# Fitting an antibody Fv to a bacterial spermidine/putrescine transport protein

The site on this ATP-binding protein of a bacterial spermidine/putrescine ABC transporter mixes oily side chains with acids, lysines and exposed backbone. A binder has to cover the nonpolar parts without stranding polar groups away from water. The interfaces here are generated by a model and the binding effects are computed from them, so neither is measured.

Target: MNPYIVPGVMIEDFKVEFAGKIFECVDQGMKPNEKIDIVIRPEDLEMTTIDKGKLVVKVDTQLFRGVHYELSTYDKDGNEWLVHSLKKAEVGTEIGLDFDPESIHVMRLNETEEEFDKRLESYGDDEDAN

Starting Fv: VH: QVQLQESGPGLVKPSETLSLTCTVSGGSVSGYTWSWIRQPPGKGLEWIGYILDDGRSGYNPSLRSRVTISVDTSKNQFSLKLSSVTAADTAVYYCARLDYNEDSGSFALSIWGQGTMVTVSS VL: DIQMTQSPSSLSASVGDRVTITCQASQDFDDEVNWYQQKPGKAPKLLIYDTDKLHTGVPSRFSGSGSGTDFTFTISSLQPEDIATYYCQQLGSNSITFGLGTKVDIK

A model of the two together, with the target as the first chain:
């Protein structure tokens, strides 16, 4: 389950705009410039340096959850990004977030949650059940 | 004291699935992150993946398409499945616990099983 | 992705010598390194965590240092029981990466 949805625009097949940037993705078949939502799972966001990250975010909270850190972060447009990490990050610092095109899950605005989940599975989601 | 023991077949045929279980004694699988590491004969350590106690996982990209790690809290175990094996998957397989160090806020692999040899051969 | 370049791949030294092993990460964000010792036929053992902190029970002749992308592991006075292969390891936010190892032998 992906708790945070970020608004975006499907520029063309395999190209999505969100958080003020254009990214490669694996989705296709939408109208050019169609408004959509995107989701990236917290475990699919990789913390890196500002200059290497696809997004730059500011760490708002850091909670140790016994087995990992849970980071709540915000980009410059105010979108919240939840990150699960084995590495700590100090509150108030900026970090880069990196991710693969396959991790960007595009949700069409007229799509039911069931339809979204089915489409997500068809795109080769490698996450295994517990 | 916590002990980890790997178990499973020592011989697996090519194209089949390698399946191993790590049994935890003297402690609980809950509250920790667990990992599988392998070592081909005469070579170095290769991380396979980890699993959190809630089932979320991270995998080595070179193996991700063939690897599943799972946890079974009722049996106090976690498992590795590696599909479509070849001779290159012949290795000693270790399970390990990732421990949190409060003084640094960092993690390290501080508890290891003894390892089990898995040979992939016809 | 984090990749580690560990050098040398092997070395030989005399008892009492100072031994130095280096690891270099491909990214400067990864400034936390762990070091493991593996004796033949045995599982690895954690020696140093978080770059420079000794794990419980580890002799003080073992030390680590470094920052950014450059990390060093030192045995101040090599002992016969230190014959082993040594591995550096970094944590990414969702990954674990080992160096290729350094085999340490006595001359």
């Amino acid at each position: 389950m992906n708790p945070y949805i970020v608004p975006g625009v499907m520029i063309e097949d395999f190209k999505v705009e969100f958080a003020g940037k254009i990214f490669e993705c694996v989705d296709q078949g939408m109208k050019p410039n169609e408004k959509i939502d995107i989701v990236i799972r917290p475990e699919d966001l990789e913390m890196t340096t500002i200059d290497k990250g696809k997004l730059v975010v500011k760490v708002d909270t850091q909670l140790f959850r016994g087995v990992h850190y849970e980071l709540s972060t915000y980009d410059k447009d105010g979108n919240e990004w939840l990150v699960h990490s084995l590495k700590k990050a100090e509150v108030g610092t900026e970090i880069g977030l990196d991710f693969d095109p396959e991790s960007i899950h595009v949700m069409r605005l007229n799509e039911t949650e069931e339809e979204f989940d089915k489409r997500l599975e068809s795109y080769g989601d490698d996450e295994d059940a517990n | 004291q916590v002990q980890l023991q790997e178990s499973g077949p020592g011989l697996v045929k090519p194209s089949e699935t390698l399946s191993l279980t790590c049994t935890v004694s003297g402690g609980s699988v809950s509250g920790y992150t667990w990992s599988w590491i392998r070592q081909p004969p005469g070579k170095g350590l290769e991380w396979i993946g980890y699993i959190l106690d809630d089932g979320r996982s991270g995998y080595n990209p070179s193996l991700r398409s063939r690897v599943t790690i799972s946890v079974d809290t009722s049996k106090n175990q976690f498992s590795l499945k590696l599909s479509s094996v070849t001779a290159a998957d012949t290795a000693v397989y270790y399970c390990a616990r990732l421990d949190y160090n409060e003084d640094s806020g960092s993690f390290a692999l501080s508890i290891w099983g003894q390892g089990t040899m898995v040979t992939v051969s016809s | 992705d984090i990749q580690m370049t560990q050098s040398p791949s092997s070395l030989s030294a005399s008892v009492g010598d100072r031994v130095t092993i280096t690891c270099q990460a491909s990214q400067d964000f990864d400034d936390e390194v762990n070091w493991y010792q593996q004796k033949p036929g045995k599982a690895p053992k954690l020696l140093i965590y978080d770059t420079d902190k000794l794990h419980t029970g580890v002799p003080s002749r073992f030390s680590g240092s470094g920052s950014g992308t450059d990390f060093t592991f030192t045995i101040s006075s090599l002992q016969p029981e230190d014959i082993a292969t040594y591995y550096c390891q970094q944590l990414g936010s969702n990954s674990i990466t080992f160096g290729l190892g350094t085999k340490v032998d006595i001359k």

Numbering is sequential along each chain. Binder residues are marked VH or VL, and unmarked residues are the target's. Each trial starts from, and is compared with, the working design, the best so far.

## 1. VH G31T

VH G31T is predicted to be tolerated, with no real change. VH Gly31 grazes target Gly66 and Val67, and threonine only grazes Val67, so the added side chain finds little to do. Glycine stays.

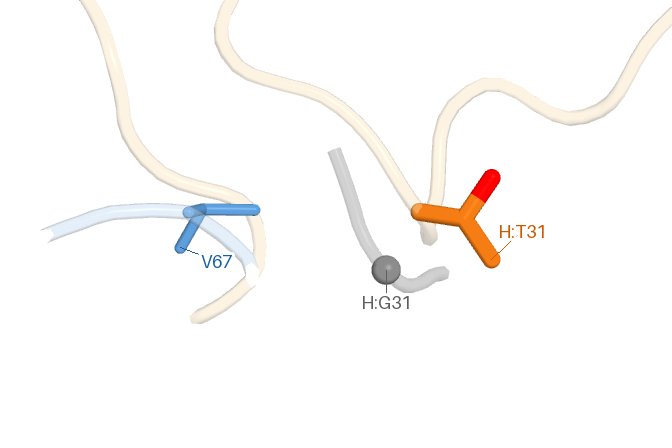
VH G31T beside target Val67, with the old side chain gray, the new one orange and the target blue. Each close-up shows one of several predicted models, with close polar atoms joined by dashes; a bond that most other predictions lack is treated as absent in the text.

## 2. VH L52V + VH L98A + VL F29A + VL G92L

This combination is predicted to weaken binding severely and gives no reliable complex. Three replacements trim nonpolar contacts: VH Leu52 against Val67 and His68, VH Leu98 against Leu86, and VL Phe29 against Met47, Thr48, Thr49 and Lys87. The fourth adds bulk near Leu86. Lost packing or crowding could be responsible.

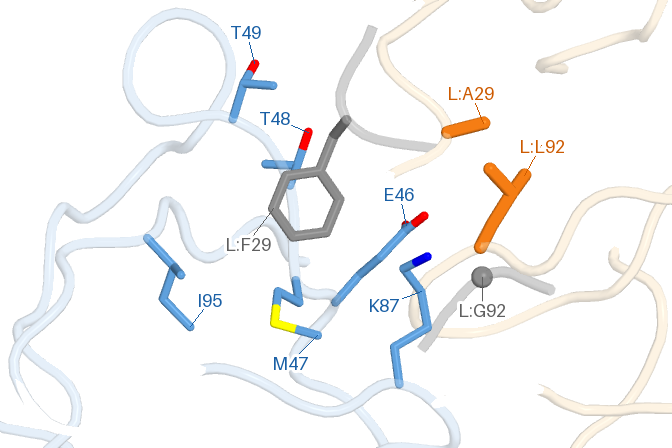
VL F29A + VL G92L laid onto the earlier pose, near target Met47, Thr48, Thr49 and Lys87.

## 3. VH G55A + VH Y59V + VH F107V + VL S93L

These replacements are predicted to be very damaging, leaving the pose uncertain. VH Phe107 normally nestles among Phe64, Val67, Tyr69 and Leu86, while VL Ser93 hydrogen-bonds to the backbones of Met47 and Leu86. Valine has less reach and leucine has no hydroxyl, making them likelier culprits than the two replacements away from the target.

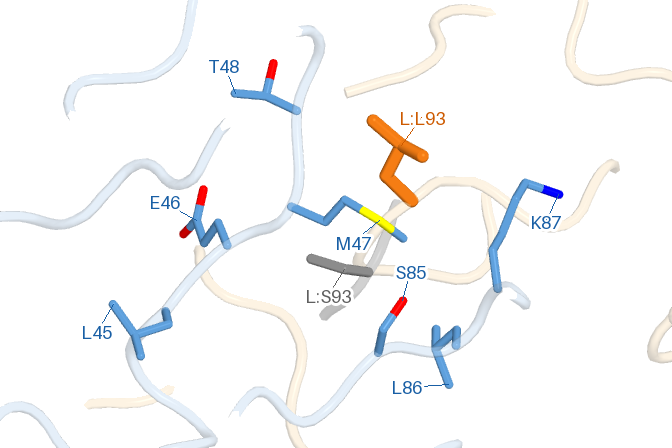
VL S93L near target Met47, Ser85 and Leu86.

## 4. VH S104D + VL L91S

Predicted binding weakens sharply with this pair, and no dependable pose emerges. Serine removes the nonpolar surface that VL Leu91 offers Leu86. VH Ser104 bonds to Lys88 through its backbone, so aspartate might disturb the loop's shape, but the two effects cannot be separated.

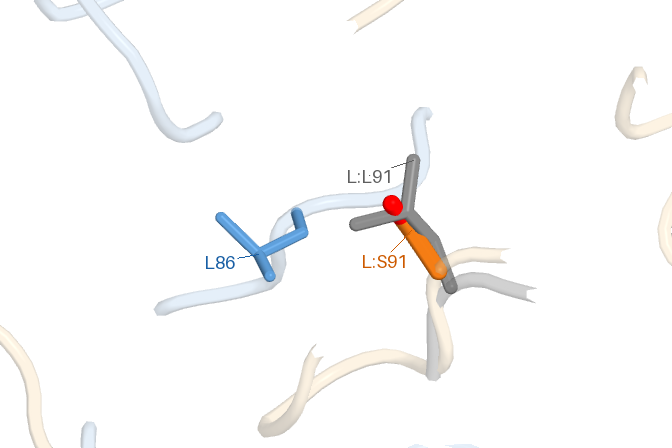
VL L91S beside target Leu86.

## 5. VH R56I

VH R56I is predicted to strengthen binding and enters the working design. Arginine lies against Glu43 and His84, hydrogen-bonding to the histidine, whereas isoleucine keeps only the Glu43 contact. The contacts alone do not explain the gain, though a long, charged side chain may be costly to immobilize here.

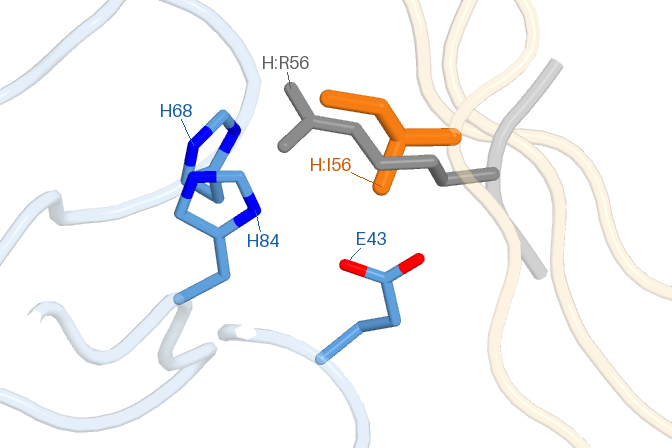
VH R56I with target Glu43, His68 and His84.

## 6. VH L52E + VL S93D

Together these are predicted to weaken binding. VH Glu52 keeps leucine's contacts and adds a hydrogen bond to His68. VL Asp93 retains the bonds to Met47 and Leu86 but brings negative charge close to Glu46, a plausible penalty. Elsewhere, contacts with Lys52 and a bond to Val67 disappear, while VL Phe29 gains a backbone bond to Lys87.

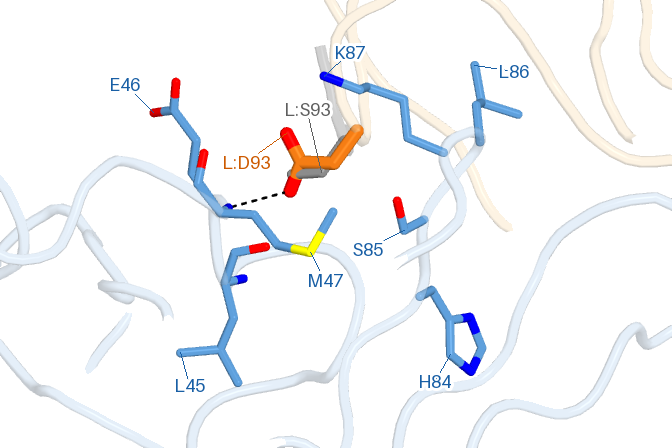
VL S93D near target Glu46, Met47, Ser85 and Leu86.

## 7. VL N94K

VL N94K is predicted to leave binding essentially unchanged. Both residues hydrogen-bond to the Glu43 backbone, and the packing shifts from Glu46 to Glu43. Despite the neighboring acids, lysine forms no salt bridge. Asparagine stays.

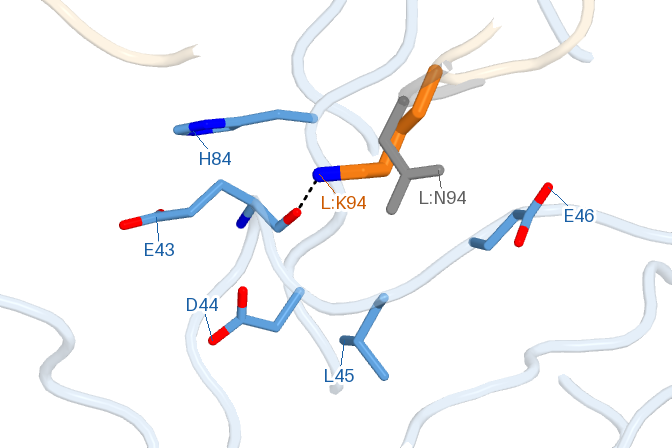
VL N94K near target Glu43 and Glu46.

## 8. VH G31H + VH L52M + VH G105V + VL G92I

This set is predicted to be highly damaging, with no trustworthy complex. Besides altering the VH Leu52 contact, it replaces three glycines. VH Gly105 bonds to Tyr69 through its backbone and VL Gly92 skims Leu86 and Lys87, so branched side chains may crowd or distort these loops.

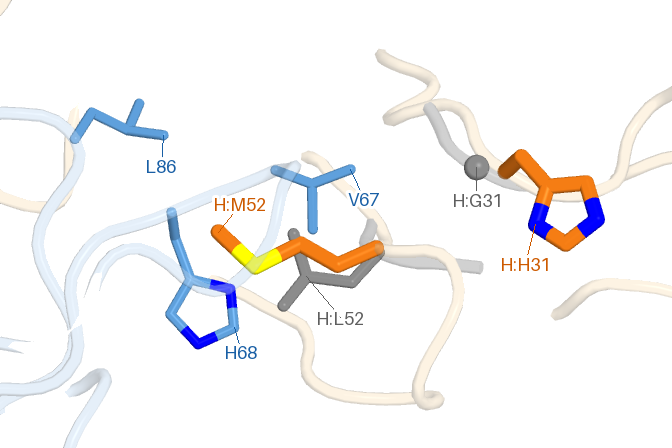
VH L52M + VH G31H near target Val67, His68 and Leu86.

## 9. VH I56S + VL V33L + VL H55Q + VL S95T

All four together are predicted to be tolerated, without gain, and are not kept. VH Ser56 only brushes Glu43, and the VL positions make little or no contact before or after. At Val67, a VH Asp53 contact appears as the VH Thr33 bond goes. The earlier benefit at VH 56 may therefore owe more to removing arginine than to adding isoleucine.

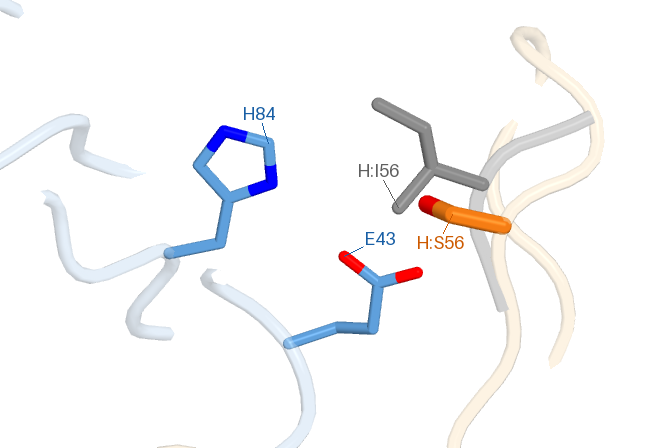
VH I56S beside target Glu43 and His84.

## 10. VH Y50L + VH Y59Q + VH Y100F + VL L91V

These are also predicted to be tolerated, leaving the working design as it is. VH Phe100 loses tyrosine's hydrogen bond to Tyr69 but still rests against Phe64 and Tyr69, suggesting the ring matters more than the hydroxyl. VL Val91 keeps the Leu86 contact, while VH Leu50 mostly loses it.

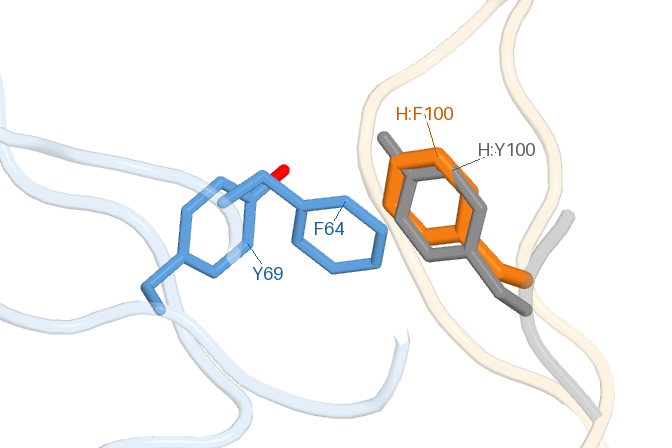
VH Y100F against target Phe64 and Tyr69.

## 11. VH I51V + VH G55E + VH Y100W + VL L91A

A large loss of binding is predicted for this group, and its pose is unresolved. Tryptophan may be too big beside Phe64 and Tyr69, and alanine too short to cover Leu86. VH 51 and VH 55 have no stable target contact beforehand, but could affect loop shape.

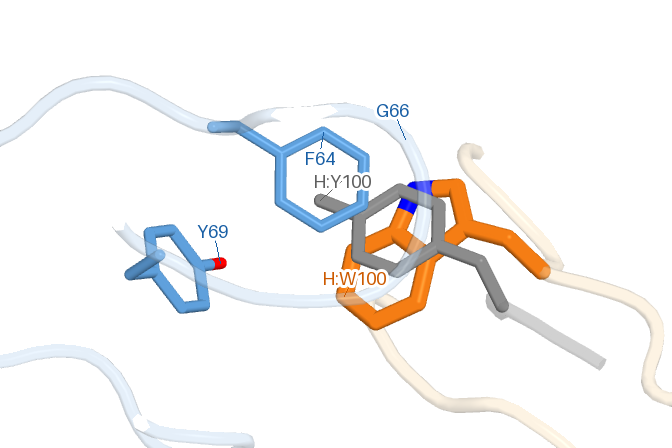
VH Y100W near target Phe64, Gly66 and Tyr69.

## 12. VH D54S + VH G58H

The pair is predicted to strengthen binding greatly, and both are carried forward. VH His58 reaches Glu43, which glycine does not, and VL Asn94 gains a bond to the Leu45 backbone. This apparently outweighs lost contacts with Val67, His68 and Lys52. VH 54 stays clear of the target, but removing its charge could also contribute.

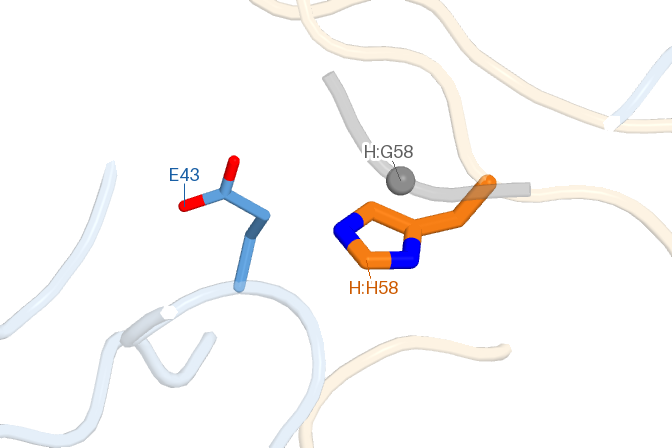
VH G58H beside target Glu43.

## 13. VH F107W

VH F107W is predicted to be damaging. Tryptophan keeps phenylalanine's contacts with Phe64, Val67 and Leu86, and even adds a bond to the Leu86 backbone. Across the interface, VL Phe29 loses Thr49 and VL Ser26 regains a bond to Lys52, hinting that the larger ring shifts the fit.

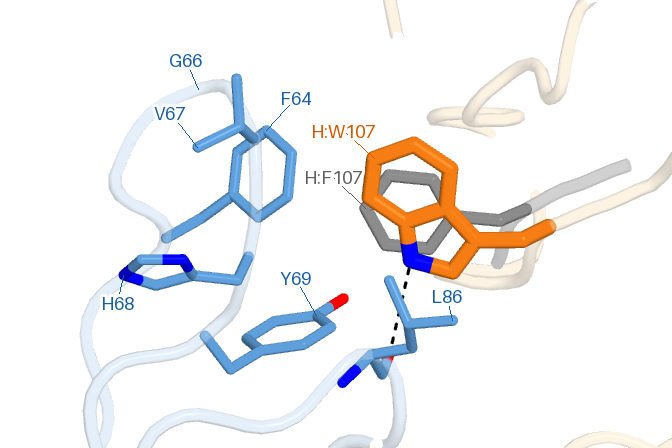
VH F107W among target Phe64, Val67 and Leu86.

## 14. VH L52E + VH H58N + VL Q27W + VL D30N

This combination is predicted to be advantageous and becomes the working design. VH Glu52 keeps the Val67 contact and hydrogen-bonds to His68, while VH Asn58 trades packing for a bond to the Glu43 backbone. VL Trp27 takes over glutamine's contact with Lys52, and VL Asn30 just reaches Lys87 and Lys88.

No replacement earns sole credit, but the reappearance of VH L52E casts more suspicion on VL S93D in trial 6.

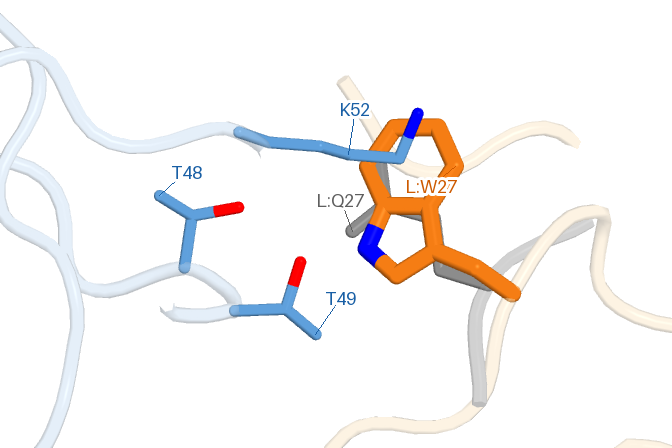
VL Q27W near target Thr48, Thr49 and Lys52.

## 15. VH F107G + VL F29H + VL L91R + VL S93D

These replacements are predicted to weaken binding drastically, and no credible pose results. Glycine removes the ring from the Phe64 and Leu86 patch, and histidine offers Met47 a more polar partner. Arginine is likely to sit near Lys87 and aspartate near Glu46, both risking repulsion.

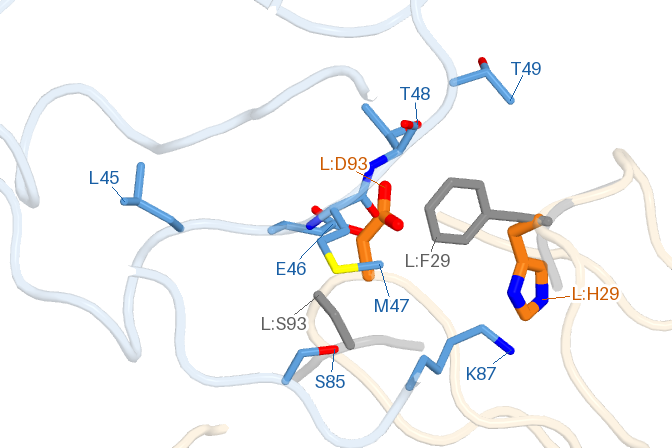
VL S93D + VL F29H laid onto the earlier pose, near target Glu46, Met47 and Thr49.

## 16. VH F107W + VL S93A

This pair is predicted to be severely damaging. VH Trp107 again bonds to the Leu86 backbone but gives up Tyr69. VL Ala93 keeps the backbone bond to Leu86 while losing the Met47 bond and the Ser85 contact. Bonds from VH Asn58, VH Ser104 and VH Gly105 also vanish, despite some new packing elsewhere. The drop exceeds trial 13's, suggesting the serine hydroxyl matters, although the background differs.

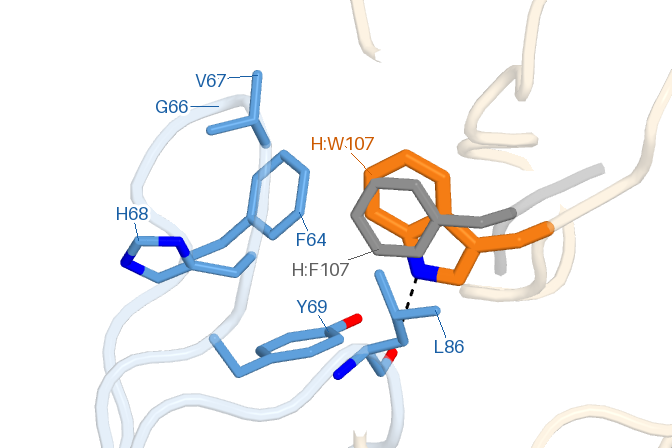
VH F107W among target Phe64, Val67, Tyr69 and Leu86.

## The resulting design

The best design comes from trial 14 and carries VH L52E + VH D54S + VH R56I + VH G58N + VL Q27W + VL D30N. It is predicted to bind far more strongly than the start, with a confidently modelled interface.

Final Fv: VH: QVQLQESGPGLVKPSETLSLTCTVSGGSVSGYTWSWIRQPPGKGLEWIGYIEDSGISNYNPSLRSRVTISVDTSKNQFSLKLSSVTAADTAVYYCARLDYNEDSGSFALSIWGQGTMVTVSS VL: DIQMTQSPSSLSASVGDRVTITCQASWDFNDEVNWYQQKPGKAPKLLIYDTDKLHTGVPSRFSGSGSGTDFTFTISSLQPEDIATYYCQQLGSNSITFGLGTKVDIK

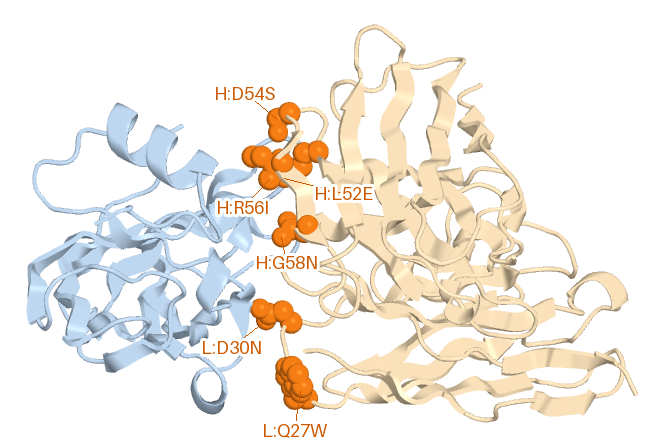
The final complex, with the target pale blue, the binder pale orange and the changed side chains as orange spheres.

## What the predictions favor

The target's Phe64, Val67, Tyr69 and Leu86 patch favors closely sized nonpolar partners: phenylalanine at VH 107, tyrosine or phenylalanine at VH 100, and leucine or valine at VL 91. VH Leu98 on Leu86 and VL Phe29 along Met47 to Thr49 also look worth keeping, though neither is changed alone.

The polar stretches favor serine at VL 93 for the Met47 backbone, asparagine or histidine at VH 58 for Glu43, and an uncharged residue at VH 56. Glutamate at VH 52 can engage His68, and tryptophan at VL 27 fits against Lys52.

The predictions argue against tryptophan at VH 107 and, less directly, against an acid at VL 93, shrinking several nonpolar contacts at once, or adding bulk at VH Gly105 and VL Gly92. An extra hydrogen bond does not guarantee a better modelled fit.